Researcher: This site on a GxxExxY protein from an unclassified Pedobacter mixes greasy side chains, charges and exposed strand backbone. How does a nanobody cover the first while accommodating the others?

The target is: MVLINIEMKIHRHLGKNLNAGLYKHAFEAELSDKAISFVANKQYDVNYNGVILNYKFHVDFLVEDDVLVIVKSSRQTLDAIETSVYQKLVTPKPKTVLIINFYEDLLQFKKIIIND

The starting nanobody is: QVQLQESGGGLVQAGGSLKLSCTASGLVDSLVMMGWFRQIARKKREFVASITTFNNATNYLDSVKGRFIISRDDAKNTLYLQMNSLKPEDTAVYYCAASDIYSNPEDPSKYSYWGQGTQVTVSS

This is the structural model for those sequences.
Amino acid sequence: MVLINIEMKIHRHLGKNLNAGLYKHAFEAELSDKAISFVANKQYDVNYNGVILNYKFHVDFLVEDDVLVIVKSSRQTLDAIETSVYQKLVTPKPKTVLIINFYEDLLQFKKIIIND
Amino acid sequence: QVQLQESGGGLVQAGGSLKLSCTASGLVDSLVMMGWFRQIARKKREFVASITTFNNATNYLDSVKGRFIISRDDAKNTLYLQMNSLKPEDTAVYYCAASDIYSNPEDPSKYSYWGQGTQVTVSS
């Protein structure tokens, strides 16, 4: 809840269709200002049949060990994003994934609940 | 995924009221936006009202403002549309819609899940 309000604030202040990095830095600043704990550029090990691969899966943010946040600023529609990747490859599993796109005049986001 | 079931439609005289219900089941915790649309035969589906699940922000078609009230009961996973001061022009099939994506609430293409519809008929 708080995270969506933060992203809406960022969208109102910065506007649409800027580099995704700018929105990521604004999000870091807002989280720090509100004393919300997070890990930026969170790395995950990939386990394939019991073997940890020599490959790291990266996501933009893990907030309070609970919510993955992915920041986009692109024409790609949110329904076209392969969200099963986050459900399959991320260990330990967070409870929620938020995918946020700053491309349009209205902020767009998708919420994914991960069960067990 | 998410299944939506409307109820509460029917025949009513002009000036009357109806309350529509839409019960959501399945992965309901993923929903961020819900709404009502209506369709008269041979016309495009028209936005009526929407509500967000994360802050209960509402939006209404101008012609229904002050007459229709959208609301949610989160505990029952139910969306409502209280329709007051009904006019013959409100006659339509009313559809419940929902999405796990927040975007333009007035655009029916932005809703992933739809009910089967309930008929509302307002006689003069």

Modeller: Its three loops, CDR1 to CDR3, meet that strand and the neighbouring helices. None of these binders has been made or assayed; structures and outcomes are all computed. Numbering is sequential along each chain, with no antibody scheme. Each step changes the binder and is compared with the reference, the best design so far.

Researcher: Take aspartate in place of Ser30, which grazes target Lys111 and Ile113, and threonine in place of Ser103, which rests on target Gln108. Would predicted binding be worse or better?

Modeller: Much worse. No reliable pose emerges, and either the added charge or the added methyl could be responsible.

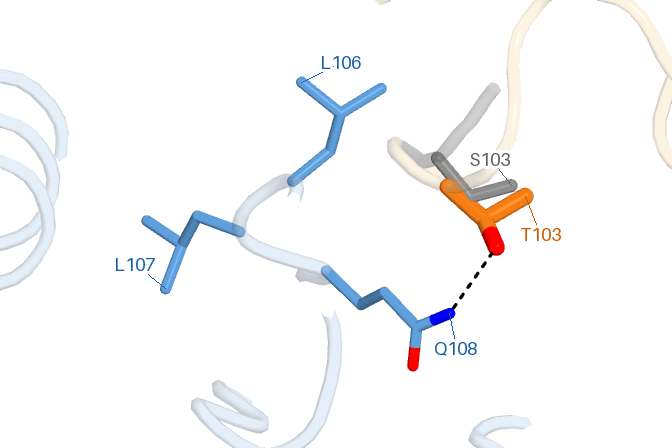
Threonine in place of Ser103 near target Leu106, Leu107 and Gln108, with the old side chain gray, the new orange and the target blue. Only one of the repeated predictions is pictured each time, with dashes for its possible hydrogen bonds; the text counts only contacts that most of the models share.

Researcher: Categorise serine in place of Thr52, which has no lasting contact, with glutamate in place of Ile101, which lies against target Leu78, Asp79 and Lys110.

Modeller: Affinity-reducing, as predicted. Ser52 remains uninvolved, and Glu101 only skims target Phe109 and Lys110, though binder Asp100 now leans on that lysine. A carboxylate probably suits neither greasy Leu78 nor acidic Asp79, but the changes aren't separated.

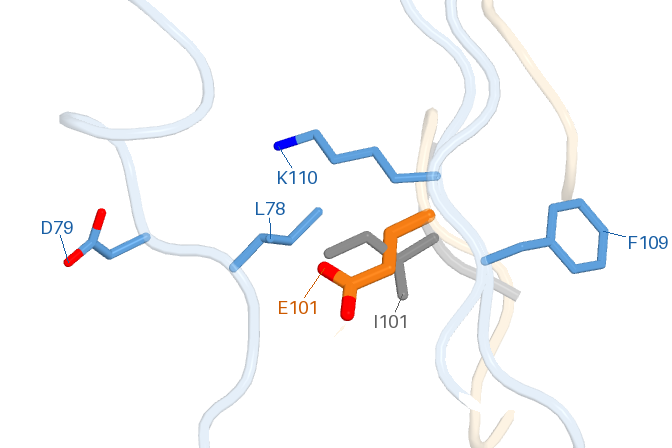
Glutamate in place of Ile101, with target Leu78, Asp79, Phe109 and Lys110.

Researcher: Now tyrosine in place of that Ile101, and phenylalanine in place of Tyr102, which touches target Met8, Leu106 and Phe109 and pairs backbones with Phe109. Do they compromise binding?

Modeller: Yes, predicted binding weakens, and the pose is uncertain. A ring may crowd position 101, or the hydroxyl at 102 may matter.

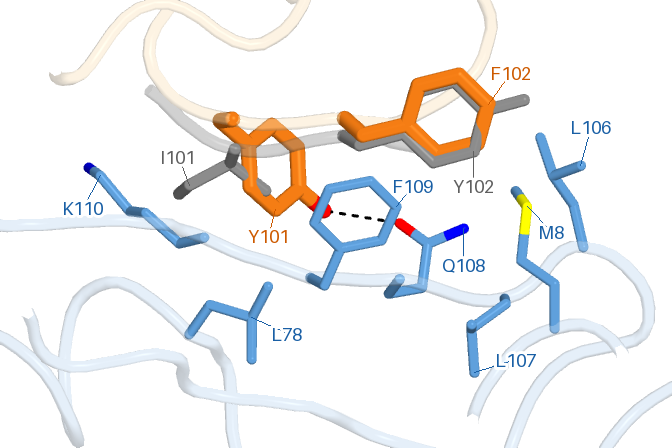
Tyrosine in place of Ile101 and phenylalanine in place of Tyr102, with target Met8, Leu78, Leu106 and Phe109.

Researcher: Val32 sits against target Phe109 and Lys111. Would proline in its place help or hurt?

Modeller: It is predicted to hurt badly, leaving no dependable pose. Proline is nonpolar too, but it constrains the backbone and probably can't reproduce valine's branched fit.

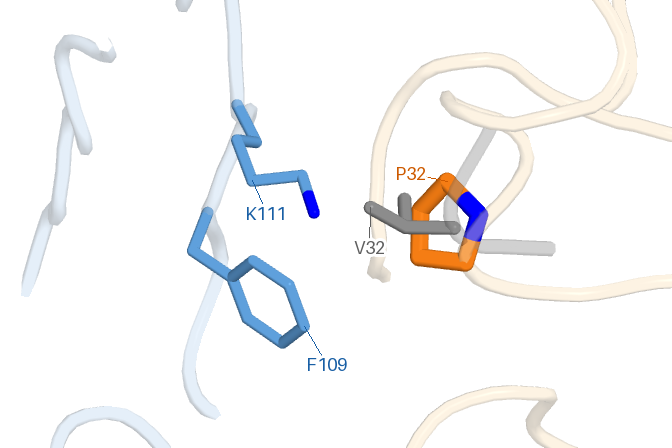
Proline in place of Val32, with target Phe109 and Lys111.

Researcher: How would you class serine in place of Asp29, which just brushes target Lys111 and Ile113?

Modeller: Strongly affinity-reducing in the prediction, with no settled pose. Such light contacts don't explain that; the aspartate may shape CDR1 or attract the lysine.

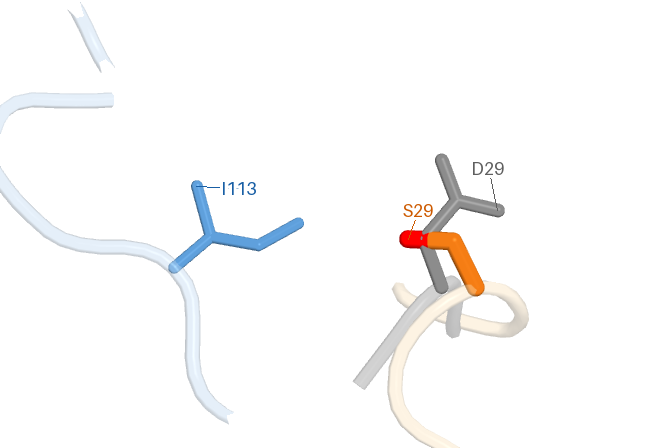
Serine in place of Asp29, with target Ile113.

Researcher: Tell me if aspartate in place of Ile101, beside target Leu78, Asp79 and Lys110, compromises binding.

Modeller: Yes, severely in the model, and no convincing pose remains. As with glutamate, the likely trouble is losing nonpolar cover for Leu78 while bringing an acid toward Asp79.

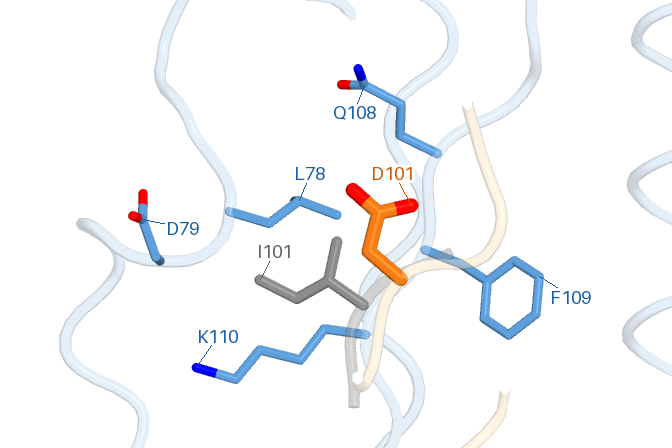
Aspartate in place of Ile101, laid onto the reference's pose, with target Leu78, Asp79 and Lys110.

Researcher: Suppose aspartate in place of Ser30 comes alone, at that light contact with target Lys111 and Ile113. Worse or better?

Modeller: Much worse, by prediction, with no reliable pose. This change could account for the first step's loss by itself. A nearby lysine evidently doesn't guarantee that an acid fits, though the contacts don't show why.

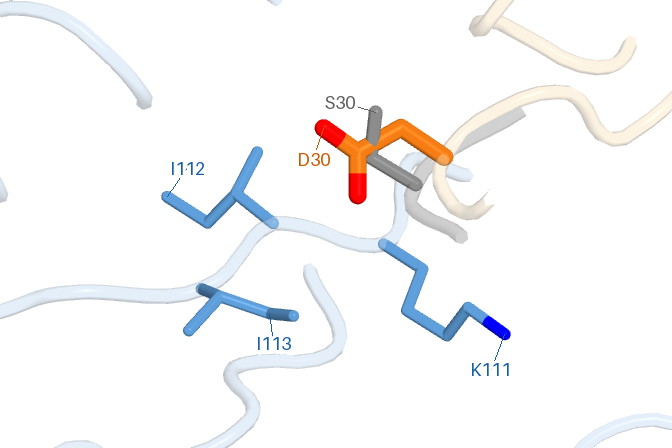
Aspartate in place of Ser30, with target Lys111, Ile112 and Ile113.

Researcher: Categorise proline in place of Phe54, which covers target Ile4, Met8 and Phe109, with glycine in place of Tyr102, also on Met8 and Phe109.

Modeller: Sharply affinity-reducing, as computed, and the binder's placement is uncertain. Removing both rings presumably uncovers the hydrophobic patch, and both new residues could disturb their loops.

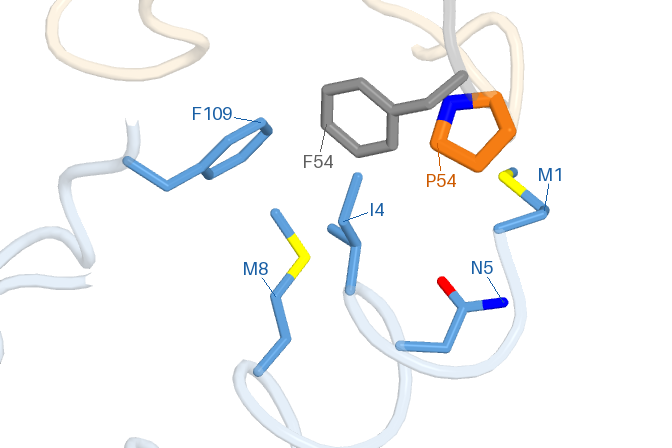
Proline in place of Phe54, laid onto the reference's pose, with target Ile4, Met8 and Phe109.

Researcher: Asp100 makes a backbone-to-backbone hydrogen bond with target Lys111. Does asparagine in its place compromise binding?

Modeller: It doesn't; predicted binding strengthens, and this becomes the reference. Asn100 keeps that bond and adds one from its side chain to the Lys111 backbone, although binder Tyr102 loses touch with target Met8. The likely advantage is that an amide can donate a hydrogen bond, which a carboxylate cannot.

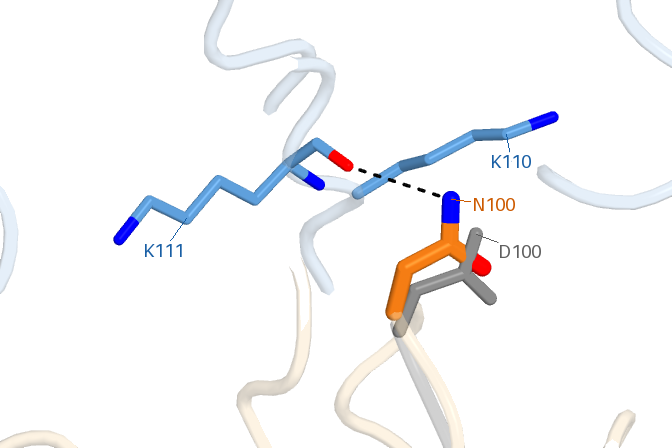
Asparagine in place of Asp100, with target Lys110 and Lys111.

Researcher: Would alanine in place of Val32, against target Phe109 and Lys111, make things worse or better?

Modeller: Far worse in the model, with no trustworthy pose. Alanine probably leaves a gap. Together with proline, it suggests that this spot needs valine's size and shape.

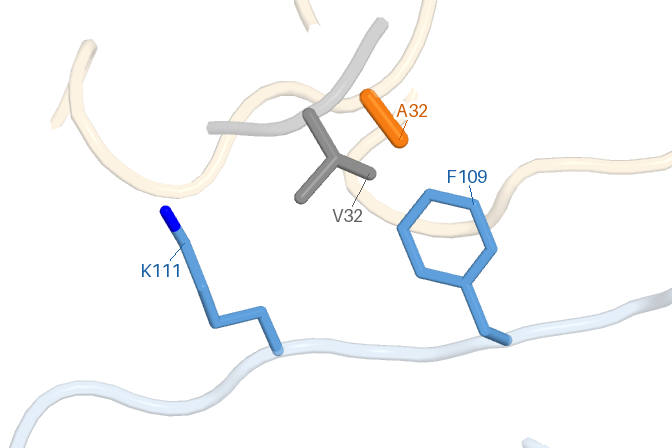
Alanine in place of Val32, with target Phe109 and Lys111.

Researcher: Classify valine in place of Leu27, which grazes target Asn115, with glycine in place of Ser103, which rests on target Gln108.

Modeller: Strongly affinity-reducing, by prediction. Val27 gains contact with target Ile113, but Gly103 gives up Gln108 and only skims target Leu106. That lost contact and a looser CDR3 may outweigh the gain, though neither change is isolated.

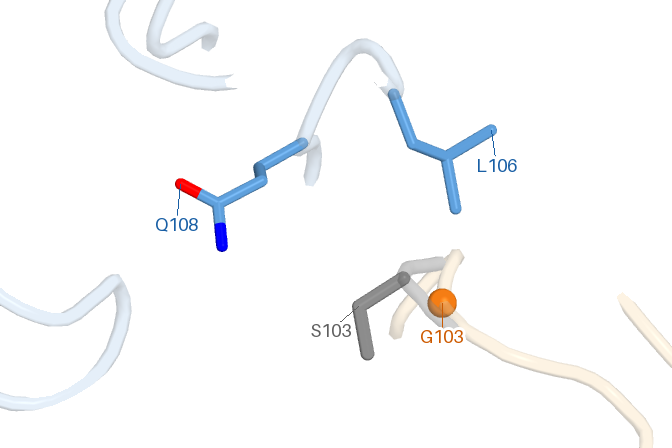
Glycine in place of Ser103, with target Leu106 and Gln108.

Researcher: Next, phenylalanine in place of Asn100, which hydrogen-bonds to target Lys111, and lysine in place of Tyr102, which lies on target Leu106 and Phe109. Is binding compromised?

Modeller: Yes, heavily in the prediction, and no clear pose appears. Phenylalanine can't make the amide's bond, and lysine brings charge to a greasy surface; either might suffice.

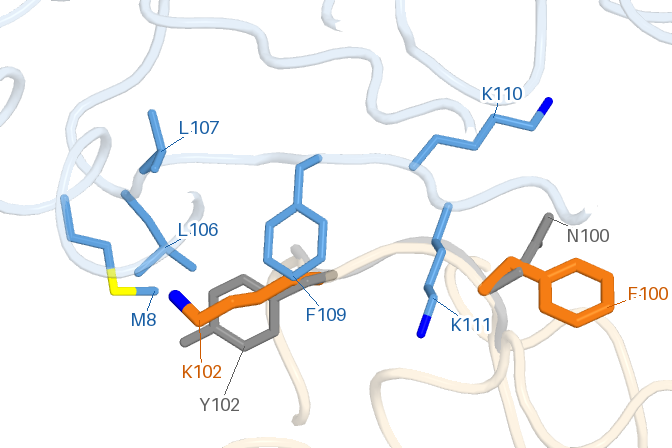
Phenylalanine in place of Asn100 and lysine in place of Tyr102, laid onto the reference's pose, with target Leu106, Phe109 and Lys111.

Researcher: What about just alanine in place of Tyr102, on target Leu106 and Phe109: worse or better?

Modeller: Much worse, as modelled. Ala102 still touches Phe109 and keeps the backbone bond, but no longer reaches Leu106. Backbone pairing seems insufficient without the ring's broad cover.

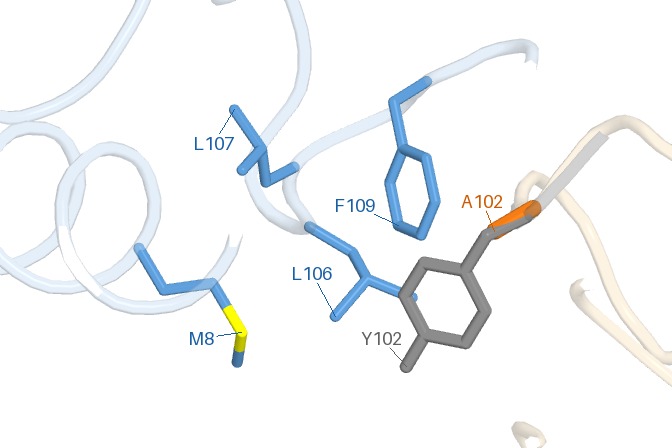
Alanine in place of Tyr102, with target Met8, Leu106, Leu107 and Phe109.

Researcher: Categorise leucine in place of Ser30, lightly touching target Lys111 and Ile113, with isoleucine in place of Asn100, bonded to the Lys111 backbone.

Modeller: Predicted to be greatly affinity-reducing, with the pose unresolved. Isoleucine forfeits the side-chain hydrogen bond, and leucine may be too bulky, but their effects can't be separated.

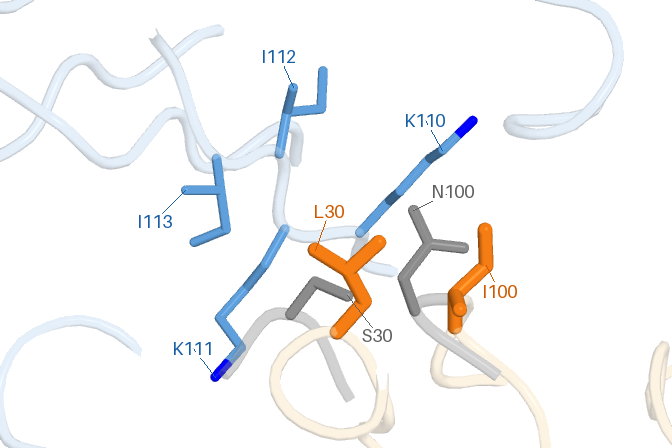
Leucine in place of Ser30 and isoleucine in place of Asn100, with target Lys110, Lys111, Ile112 and Ile113.

Researcher: Tell me if binding suffers with aspartate in place of Asn55, which has no regular contact, and tyrosine in place of Asn104, which brushes target Leu106.

Modeller: It doesn't; predicted binding is much stronger, and both enter the reference. Tyr104 lies on Leu106 and hydrogen-bonds to target Glu104, while binder Tyr102 regains target Met8. Asp55 still has no steady partner. A ring with a polar tip plausibly suits a leucine beside an acid, though Asp55 may also contribute.

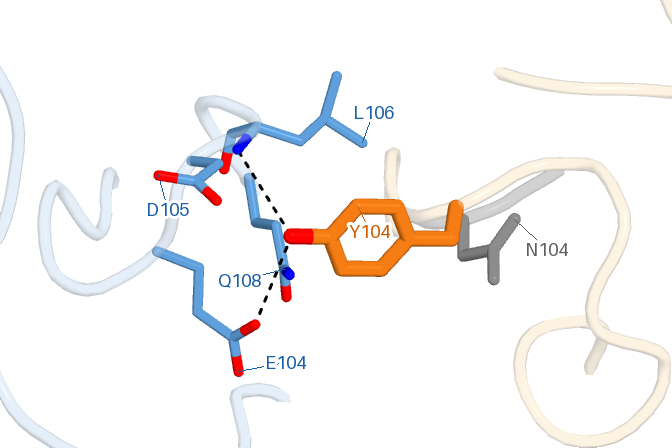
Tyrosine in place of Asn104, with target Glu104, Asp105, Leu106 and Gln108.

Researcher: Then would lysine in place of Tyr104, that partner of target Glu104 and Leu106, be worse or better?

Modeller: Worse, the model says. Lys104 hardly reaches Leu106 and forms no salt bridge with Glu104. This supports a role for tyrosine: opposite charge alone apparently can't replace its fit.

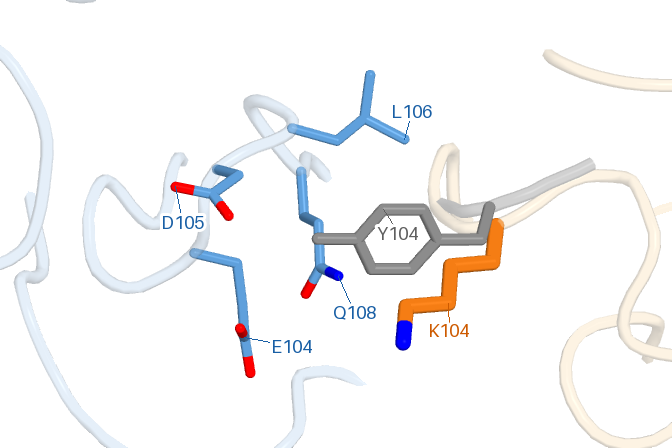
Lysine in place of Tyr104, with target Glu104, Asp105, Leu106 and Gln108.

Researcher: Classify glycine in place of Ala57, which has no lasting contact, with leucine in place of Ile101, against target Leu78, Asp79 and Lys110.

Modeller: Affinity-enhancing in the prediction, so both join the reference. Leu101 keeps Leu78 and Asp79 but leaves the target's Lys110, and Gly57 makes no steady contact. Binder Tyr102 adds target Leu107, and the binder's own Lys110 forms a salt bridge with target Asp79. Leucine's different branching may let CDR3 settle more snugly, although glycine could act indirectly.

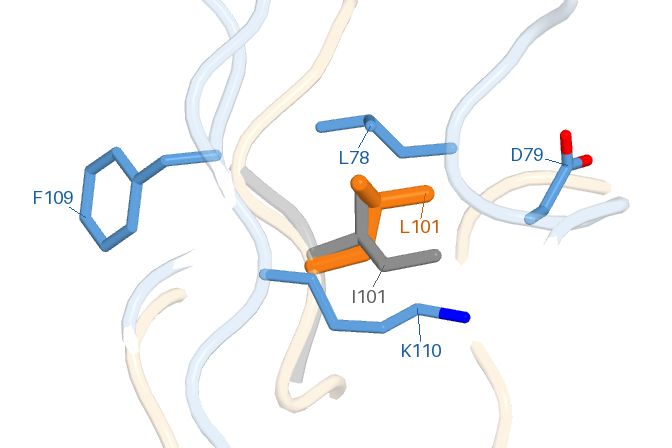
Leucine in place of Ile101, with target Leu78, Asp79, Phe109 and Lys110.

Researcher: Take aspartate in place of Val32, on target Phe109 and Lys111, and glutamate in place of Asn100, bonded to the Lys111 backbone. Do they compromise binding?

Modeller: Yes, predicted binding drops sharply, without a credible pose. Despite the target's lysines, these acids probably sacrifice a nonpolar fit and a hydrogen-bond donor.

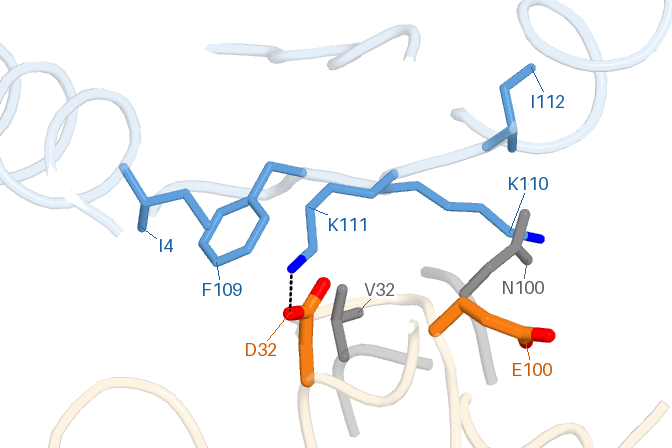
Aspartate in place of Val32 and glutamate in place of Asn100, with target Phe109, Lys110 and Lys111.

Researcher: Which design comes out best overall?

Modeller: The one carrying Asp55, Gly57, Asn100, Leu101 and Tyr104. It is predicted to bind far better than the start, with a confidently modelled interface.

Its sequence is: QVQLQESGGGLVQAGGSLKLSCTASGLVDSLVMMGWFRQIARKKREFVASITTFDNGTNYLDSVKGRFIISRDDAKNTLYLQMNSLKPEDTAVYYCAASNLYSYPEDPSKYSYWGQGTQVTVSS

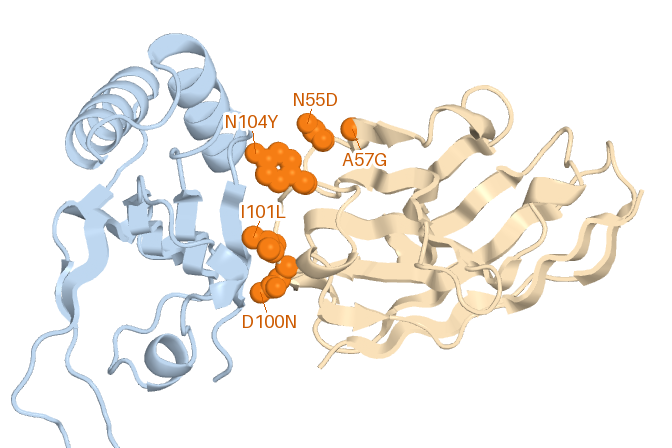
The final complex, target pale blue and binder pale orange, with side chains that differ from the start as orange spheres.

Researcher: So what does this target want from a binder?

Modeller: The predictions favor pairing with its strand backbone, through binder Asn100 at target Lys111 and binder Tyr102 at target Phe109, with an amide at 100 for the extra bond. They favor nonpolar cover around that pairing: binder Val32, Phe54 and Tyr102 over the patch centred on target Phe109, and binder Leu101 on target Leu78.

Around the rim, the favored design has Tyr104 on target Glu104 and Leu106, Ser103 hydrogen-bonded to target Gln108, and its own Lys110 paired with target Asp79. It also keeps Ser30 and Asp29, whose backbone bonds to target Lys111; both seem sensitive despite their light starting contacts.

The predictions argue against acids at binder positions 30 and 101, shrinking Val32 or Tyr102, proline at 32, and giving up a well-fitted side chain just to put an opposite charge near one of the target's.